# Reshaping a nanobody against lumazine synthase

Our target was 6,7-dimethyl-8-ribityllumazine synthase from Pseudomonadota, an enzyme of riboflavin biosynthesis. The site lay across two helical stretches, a strand and nearby loops, where greasy surfaces were mixed with charged side chains.

The target sequence: MYNIAIVTSQFNEPVTHKLTAGAKDFFNQVSEKINVSDYFKVPGAVELPLFCSRLAKTKKYDAILMLGAVIYGETDHYDYVCQQVSYGCQQVALKYDIPVIFGILTCQTAELAFARVGGEKGNKGFSCAKALIETLDELALIE

The starting nanobody, 113 residues long: EVQLVESGGGVVQPGGSLRLSCVASRILLSDSWTAWYRQTPGNQRDWLATILKSGTLNYADSVKGRFTVSRDNAKNTVYLQMNSLRPEDTALYYCRDERRQYWGQGTLVTVSS

Predicted complex (target, then binder):
Amino acid sequence: MYNIAIVTSQFNEPVTHKLTAGAKDFFNQVSEKINVSDYFKVPGAVELPLFCSRLAKTKKYDAILMLGAVIYGETDHYDYVCQQVSYGCQQVALKYDIPVIFGILTCQTAELAFARVGGEKGNKGFSCAKALIETLDELALIE
Amino acid sequence: EVQLVESGGGVVQPGGSLRLSCVASRILLSDSWTAWYRQTPGNQRDWLATILKSGTLNYADSVKGRFTVSRDNAKNTVYLQMNSLRPEDTALYYCRDERRQYWGQGTLVTVSS
């Protein structure tokens, strides 16, 4: 049974609310595999890597799910934010040797973001939660 | 100066209905996406519903089926129709222009018998 941390950025809350709901839906479907699921919030996507690094350092969690949304035109530094969070996510995963799943939408419009949180493109939060469990299951086969 | 002004709040019995309005000045609500939030004392604002530039509607699960958002572009107004109100819906209700991140002042809704 796995201990999971879910960290959601609050920026673009209407989107990230639905991302978190999608992740919860998947974890409920596999509740027999989960011991603890702890939910945290940070102000924006750029705060995710540091917060997740602190969570990983506690050694309480087998994996971390990062959820967030960055929409072009809502920040002065769209590309910089996306690169910073993407790189930071991978750095935490490798440093602490646990899955850190990048569930952050980077979209040109709000319509594109909403299409991916229960719209015509499914729910990114759900699929990332699924990928997190599948990754943990595969890692358990190693040694 | 840019303003978002909510109105339509008041006191209502459980099971009742209210229609909130959010009127904008100096910006066009049709050029953005607009959301409704509510806040109880000591808590963060909770997202309720959104209308996108395209007119697409999204709702939080807690209000889906009871609340409806709509927009009248000619009046530069977004509405929140609230039906089947419960005591836990008592809150200060805000609209927000999400593209520009402007908040309204809020309108108080009290649901009590």

Residues are numbered sequentially along each chain, without an antibody scheme. Every structure and outcome here came from computation, and none was measured at the bench.

At the outset, the nanobody's CDR1 reached the target's P14, I71, E74, A110 and F114, while CDR2 lay against K18, A110, E111 and F114. Framework residue W47 rested on the target's E13, P14, H17 and K18, and CDR3 met its F11. A script chose the changes, and each mutant was compared with the best so far, which I'll call the working design.

## 1. L52→F

We began in CDR2, where L52 sat against the target's A110, E111 and F114, and looked at L52→F. The predicted call was much weaker binding.

The model could no longer place the nanobody reliably. Phenylalanine is larger and more rigid than leucine, so I suspect the ring did not fit against this helix. We kept leucine.

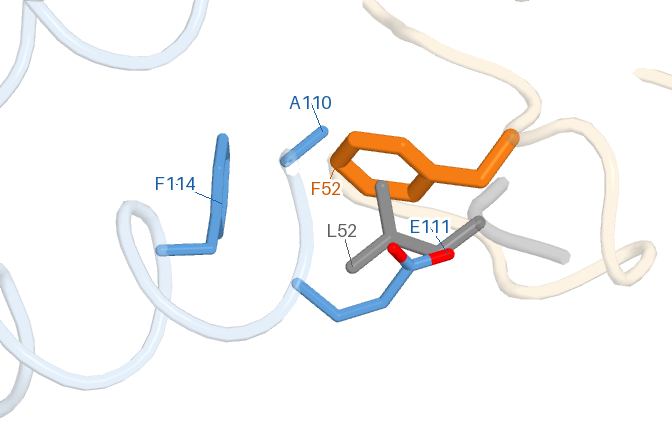
L52→F beside the target's A110, E111 and F114, with the old side chain gray, the new one orange and target residues blue. Here and below, any dashes link polar atoms that lie close in one sampled model; only those that persist from model to model count as bonds in the text.

## 2. N58→L

Further along CDR2, N58 leaned on the target's K18 and F114. Evaluating N58→L suggested far poorer binding.

No trustworthy complex emerged. A hydrocarbon side chain might seem a natural partner for the target's phenylalanine, but leucine's reach or shape may have been awkward here. The working design stood.

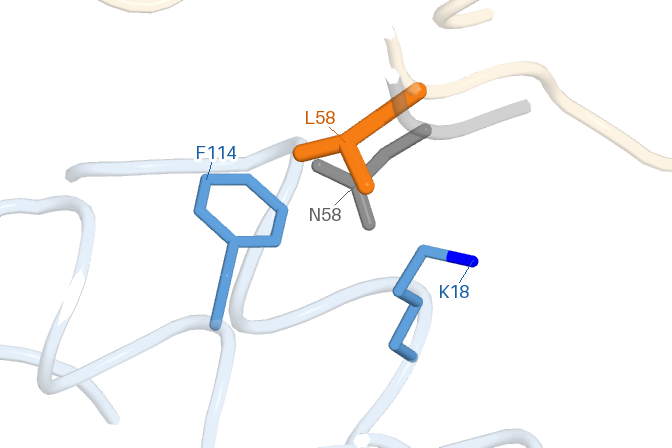
N58→L with the target's K18 and F114.

## 3. S54→H and Q101→F

In CDR2, S54 nestled against the target's E111 and hydrogen-bonded to it through both backbone and side chain. In CDR3, Q101 lay on the target's F11. When S54→H and Q101→F were modeled together, the complex was destabilized.

Its arrangement became uncertain. Either new ring could have crowded its neighbors, but we could not tell which change was responsible, and we kept neither.

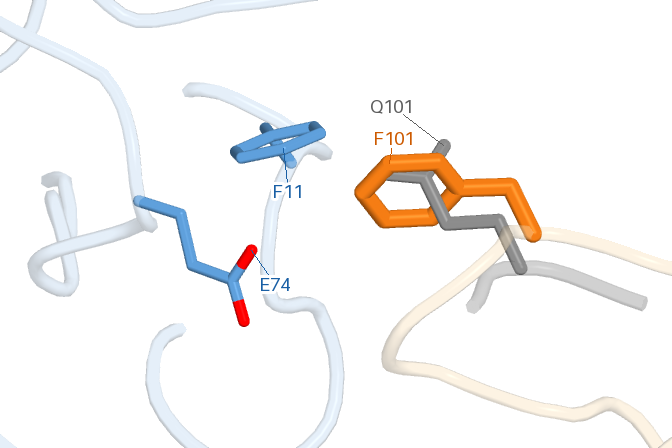
Q101→F with the target's F11 and E74.

## 4. K53→S and S54→K

Next we looked at K53→S with S54→K, both in CDR2. K53 only grazed the target's E111, while S54 hydrogen-bonded to it. The prediction was essentially unchanged binding.

The new S53 hydrogen-bonded to that glutamate, whereas K54 simply lay against it, without a salt bridge. The nanobody's W33 also picked up the target's N12. Moving the serine over by one position probably traded one polar attachment for another. We did not adopt the pair.

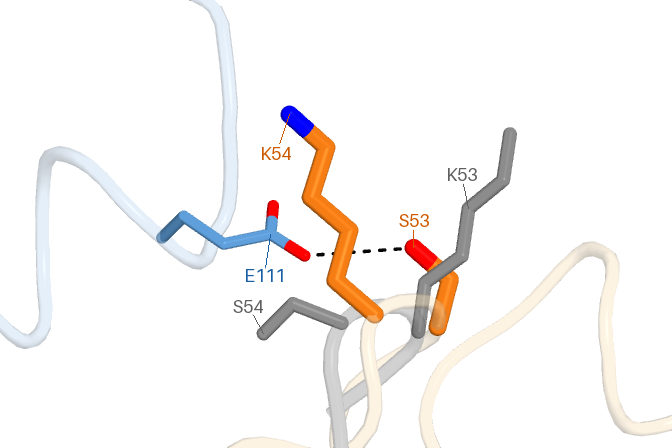
K53→S and S54→K beside the target's E111.

## 5. W33→R

In CDR1, W33 spanned the target's P14, I71, A110 and F114 and hydrogen-bonded to its E74. Assessing W33→R pointed to much poorer predicted binding.

The nanobody had no dependable placement. Arginine can donate hydrogen bonds, but it likely could not replace a broad aromatic face among mostly nonpolar neighbors. Tryptophan stayed.

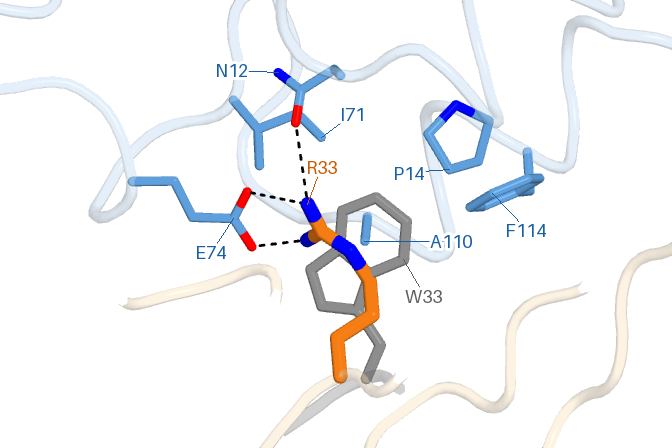
W33→R among the target's N12, P14, I71, E74, A110 and F114.

## 6. E98→M

In CDR3, E98 made only glancing contact with the target's P14 and E74. When E98→M was modeled, the complex was stabilized.

Methionine settled onto the proline. Elsewhere, the nanobody's W33 gained contact with the target's N12, and its Y37 hydrogen-bonded to the target's E13. A flexible, greasy chain plausibly suited the proline ring, and removing a negative charge near the target's E74 may also have helped. This mutant became the working design.

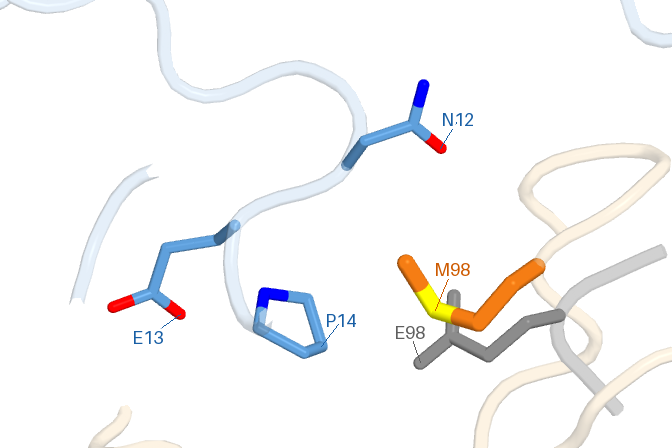
E98→M with the target's N12, E13 and P14.

## 7. T50→I

We then looked at T50→I in CDR2, where threonine just brushed the target's P14 and F114. The predicted call was reduced binding.

Isoleucine did press against both residues. However, the nanobody's W33 lost its contact with the target's P14 and its hydrogen bond to E74, and the bond from the nanobody's Y37 to the target's E13 disappeared. In this background, the extra bulk may have cost the neighbors more than it gained. We set the mutant aside.

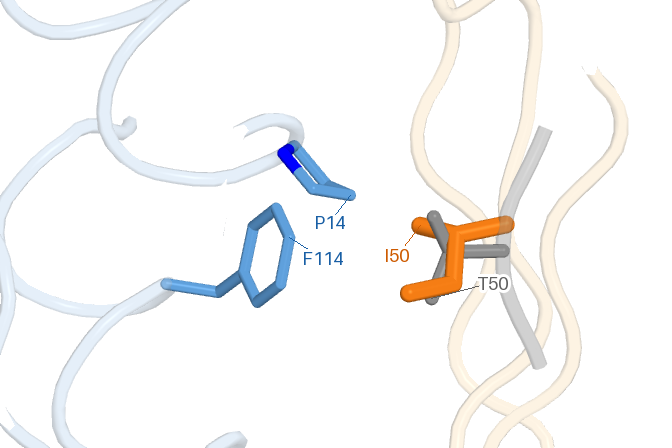
T50→I with the target's P14 and F114.

## 8. W33→S and Y59→F

By now W33 in CDR1 covered the target's N12, P14, I71, A110 and F114 and bonded to E74, while Y59 in CDR2 hardly reached the target's K18. Evaluating W33→S with Y59→F suggested far weaker binding.

The model found no convincing arrangement. Shrinking tryptophan to serine removes a large packing surface and seemed the likelier cause, though the tyrosine change was never tested alone. Both were dropped.

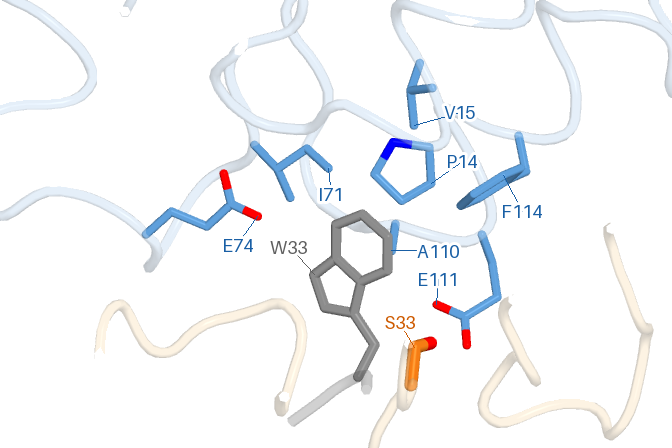
W33→S among the target's P14, V15, I71, E74, A110, E111 and F114.

## 9. S54→D

We returned to S54 in CDR2, with its backbone and side-chain hydrogen bonds to the target's E111. When S54→D was modeled, the complex was about as stable as before.

Aspartate kept the backbone bond and the packing, but lost the side-chain bond and put one negative charge close to another. The link from the nanobody's Y37 to the target's E13 also went. The surviving backbone bond may explain the tolerance, though the contacts did not show what offset those costs. The working design was unchanged.

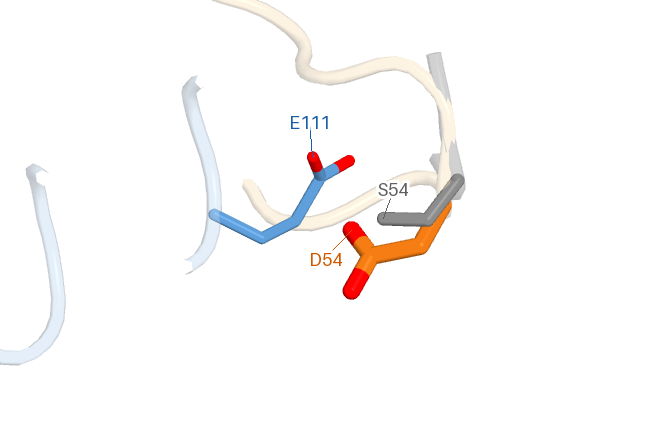
S54→D beside the target's E111.

## 10. S54→D and N58→V

We looked at S54→D again, now with N58→V. In the working design's CDR2, S54 bonded to the target's E111, and N58 touched its F114. The prediction was stronger binding.

Valine contacted both K18 and F114 on the target. Aspartate behaved as before, and the nanobody's Y37 again lost its bond to the target's E13. Since S54→D alone had been neutral, valine probably supplied the gain, at least in this pairing. Recall that leucine had fared badly here in the starting design: shorter and branched nearer the backbone, valine may simply have fitted better. We carried both changes forward.

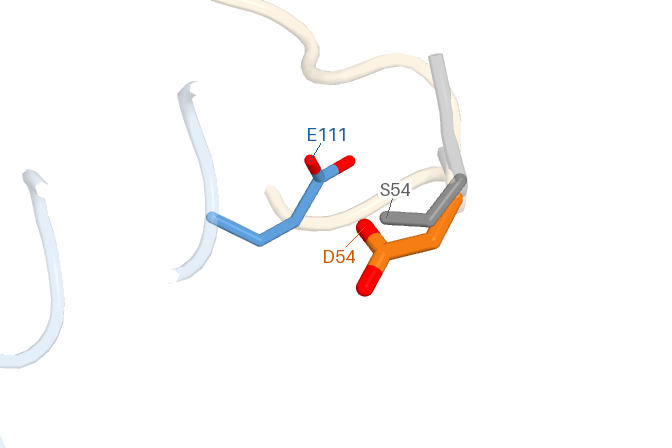
S54→D with the target's E111.

## 11. M98→N

In CDR3, M98 rested on the target's P14. Assessing M98→N suggested much poorer binding.

A reliable complex no longer formed in the model. Asparagine is shorter and polar, and presumably could not cover the proline as methionine had. We retained methionine.

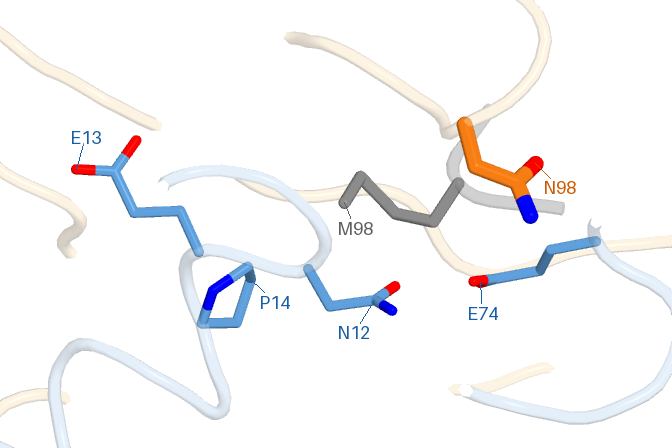
M98→N with the target's N12, E13, P14 and E74.

## 12. L52→F and M98→I

L52 in CDR2 still met the target's A110, E111 and F114, and M98 in CDR3 met its P14. When L52→F and M98→I were modeled together, the complex was greatly destabilized.

The nanobody's position was unresolved. L52→F had done this alone earlier, so we learned little about isoleucine at 98. Neither change was kept.

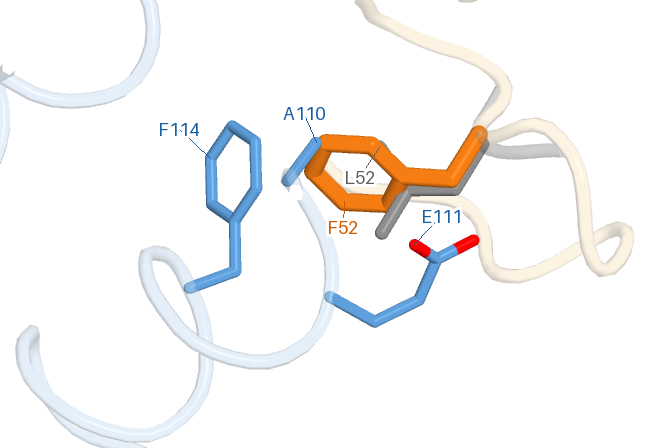
L52→F, with the mutant laid onto the earlier design's pose, beside the target's A110, E111 and F114.

## 13. W33→L and K53→V

Here we looked at W33→L with K53→V. In CDR1, W33 contacted the target's N12, P14, I71, E74, A110 and F114, hydrogen-bonding to E74. In CDR2, K53 bonded through its backbone to the target's E111. The predicted call was far weaker binding.

No credible placement remained. Leucine is greasy but lacks tryptophan's breadth and hydrogen-bond donor, a likely cause given the other mutants at 33. Valine could have contributed too, and we discarded both.

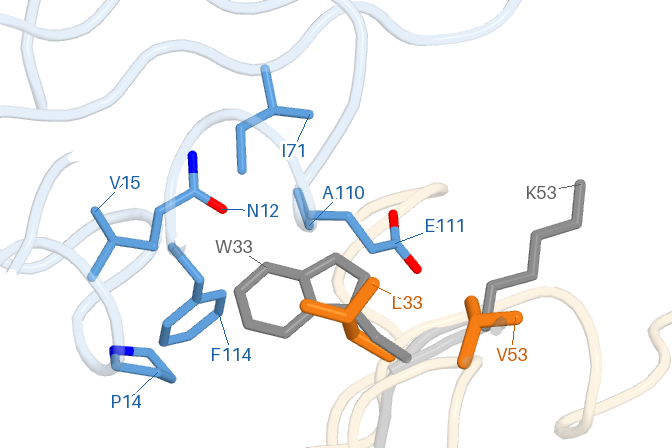
W33→L and K53→V with the target's N12, P14, V15, I71, A110, E111 and F114.

## 14. L28→D and T50→I

L28 in CDR1 had no consistent contact with the target, and T50 in CDR2 only skimmed its P14. Evaluating L28→D with T50→I suggested better binding.

Isoleucine packed against the target's P14 and F114, while D28 made no lasting contact either. The nanobody's W33, W47 and V58 lost touch with the target's N12, H17 and K18, respectively, but W33 kept its bond to E74.

Why had T50→I hurt before? The intervening changes at 54 and 58 may have made room for it, or D28 may have acted indirectly. The contacts did not settle this. The pair entered the working design.

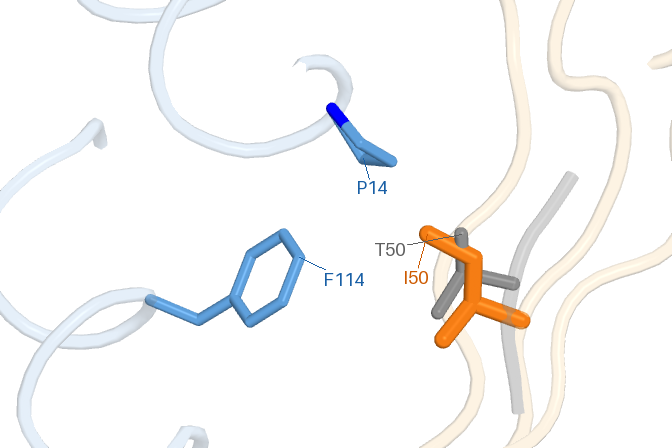
T50→I with the target's P14 and F114.

## 15. M98→Y and R99→K

In CDR3, M98 lay on the target's P14, while R99 grazed its G73 and E74. When M98→Y and R99→K were modeled, the complex was less stable.

Tyrosine still met the proline, and lysine only brushed the glycine. A stiff ring may have fitted less well than methionine, or the arginine may have mattered. We could not separate the two, and kept neither.

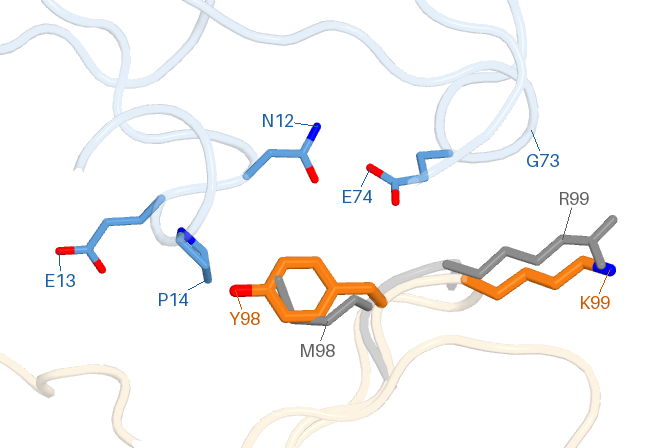
M98→Y and R99→K with the target's N12, E13, P14, G73 and E74.

## What this target wants

The best design was mutant 14, carrying L28→D, T50→I, S54→D, N58→V and E98→M. Its interface was modeled with confidence, and it was predicted to bind far better than the starting nanobody.

Its sequence: EVQLVESGGGVVQPGGSLRLSCVASRIDLSDSWTAWYRQTPGNQRDWLAIILKDGTLVYADSVKGRFTVSRDNAKNTVYLQMNSLRPEDTALYYCRDMRRQYWGQGTLVTVSS

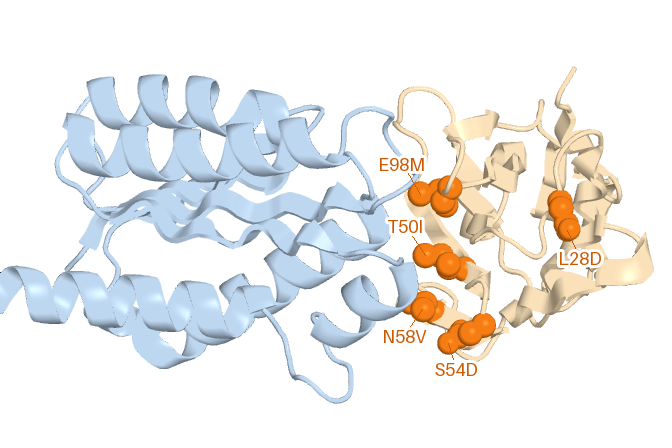
The whole final complex, with the target pale blue, the nanobody pale orange and side chains that differ from the start as orange spheres.

The predictions favored well-fitted nonpolar cover for the target's P14 and F114. On the nanobody, that meant tryptophan at 33, which also hydrogen-bonded to the target's E74, leucine at 52, compact valine at 58 and flexible methionine at 98. Isoleucine at 50 bridged P14 and F114, but was favored only alongside other changes. The nanobody's W47, never varied, lay on the target's P14 and K18, and its Q101 lay on F11.

The target's E111 was held by the backbone of nanobody positions 53 and 54, where several side chains were tolerated. Like charges remained between the nanobody's D54 and the target's E111, and between its D46 and the target's E13, but nothing showed that they helped.

The predictions argued against replacing W33, or placing phenylalanine at 52, leucine at 58 or a short polar residue at 98. They favored greasy side chains only where size and shape suited the space, and where the neighbors kept their hold.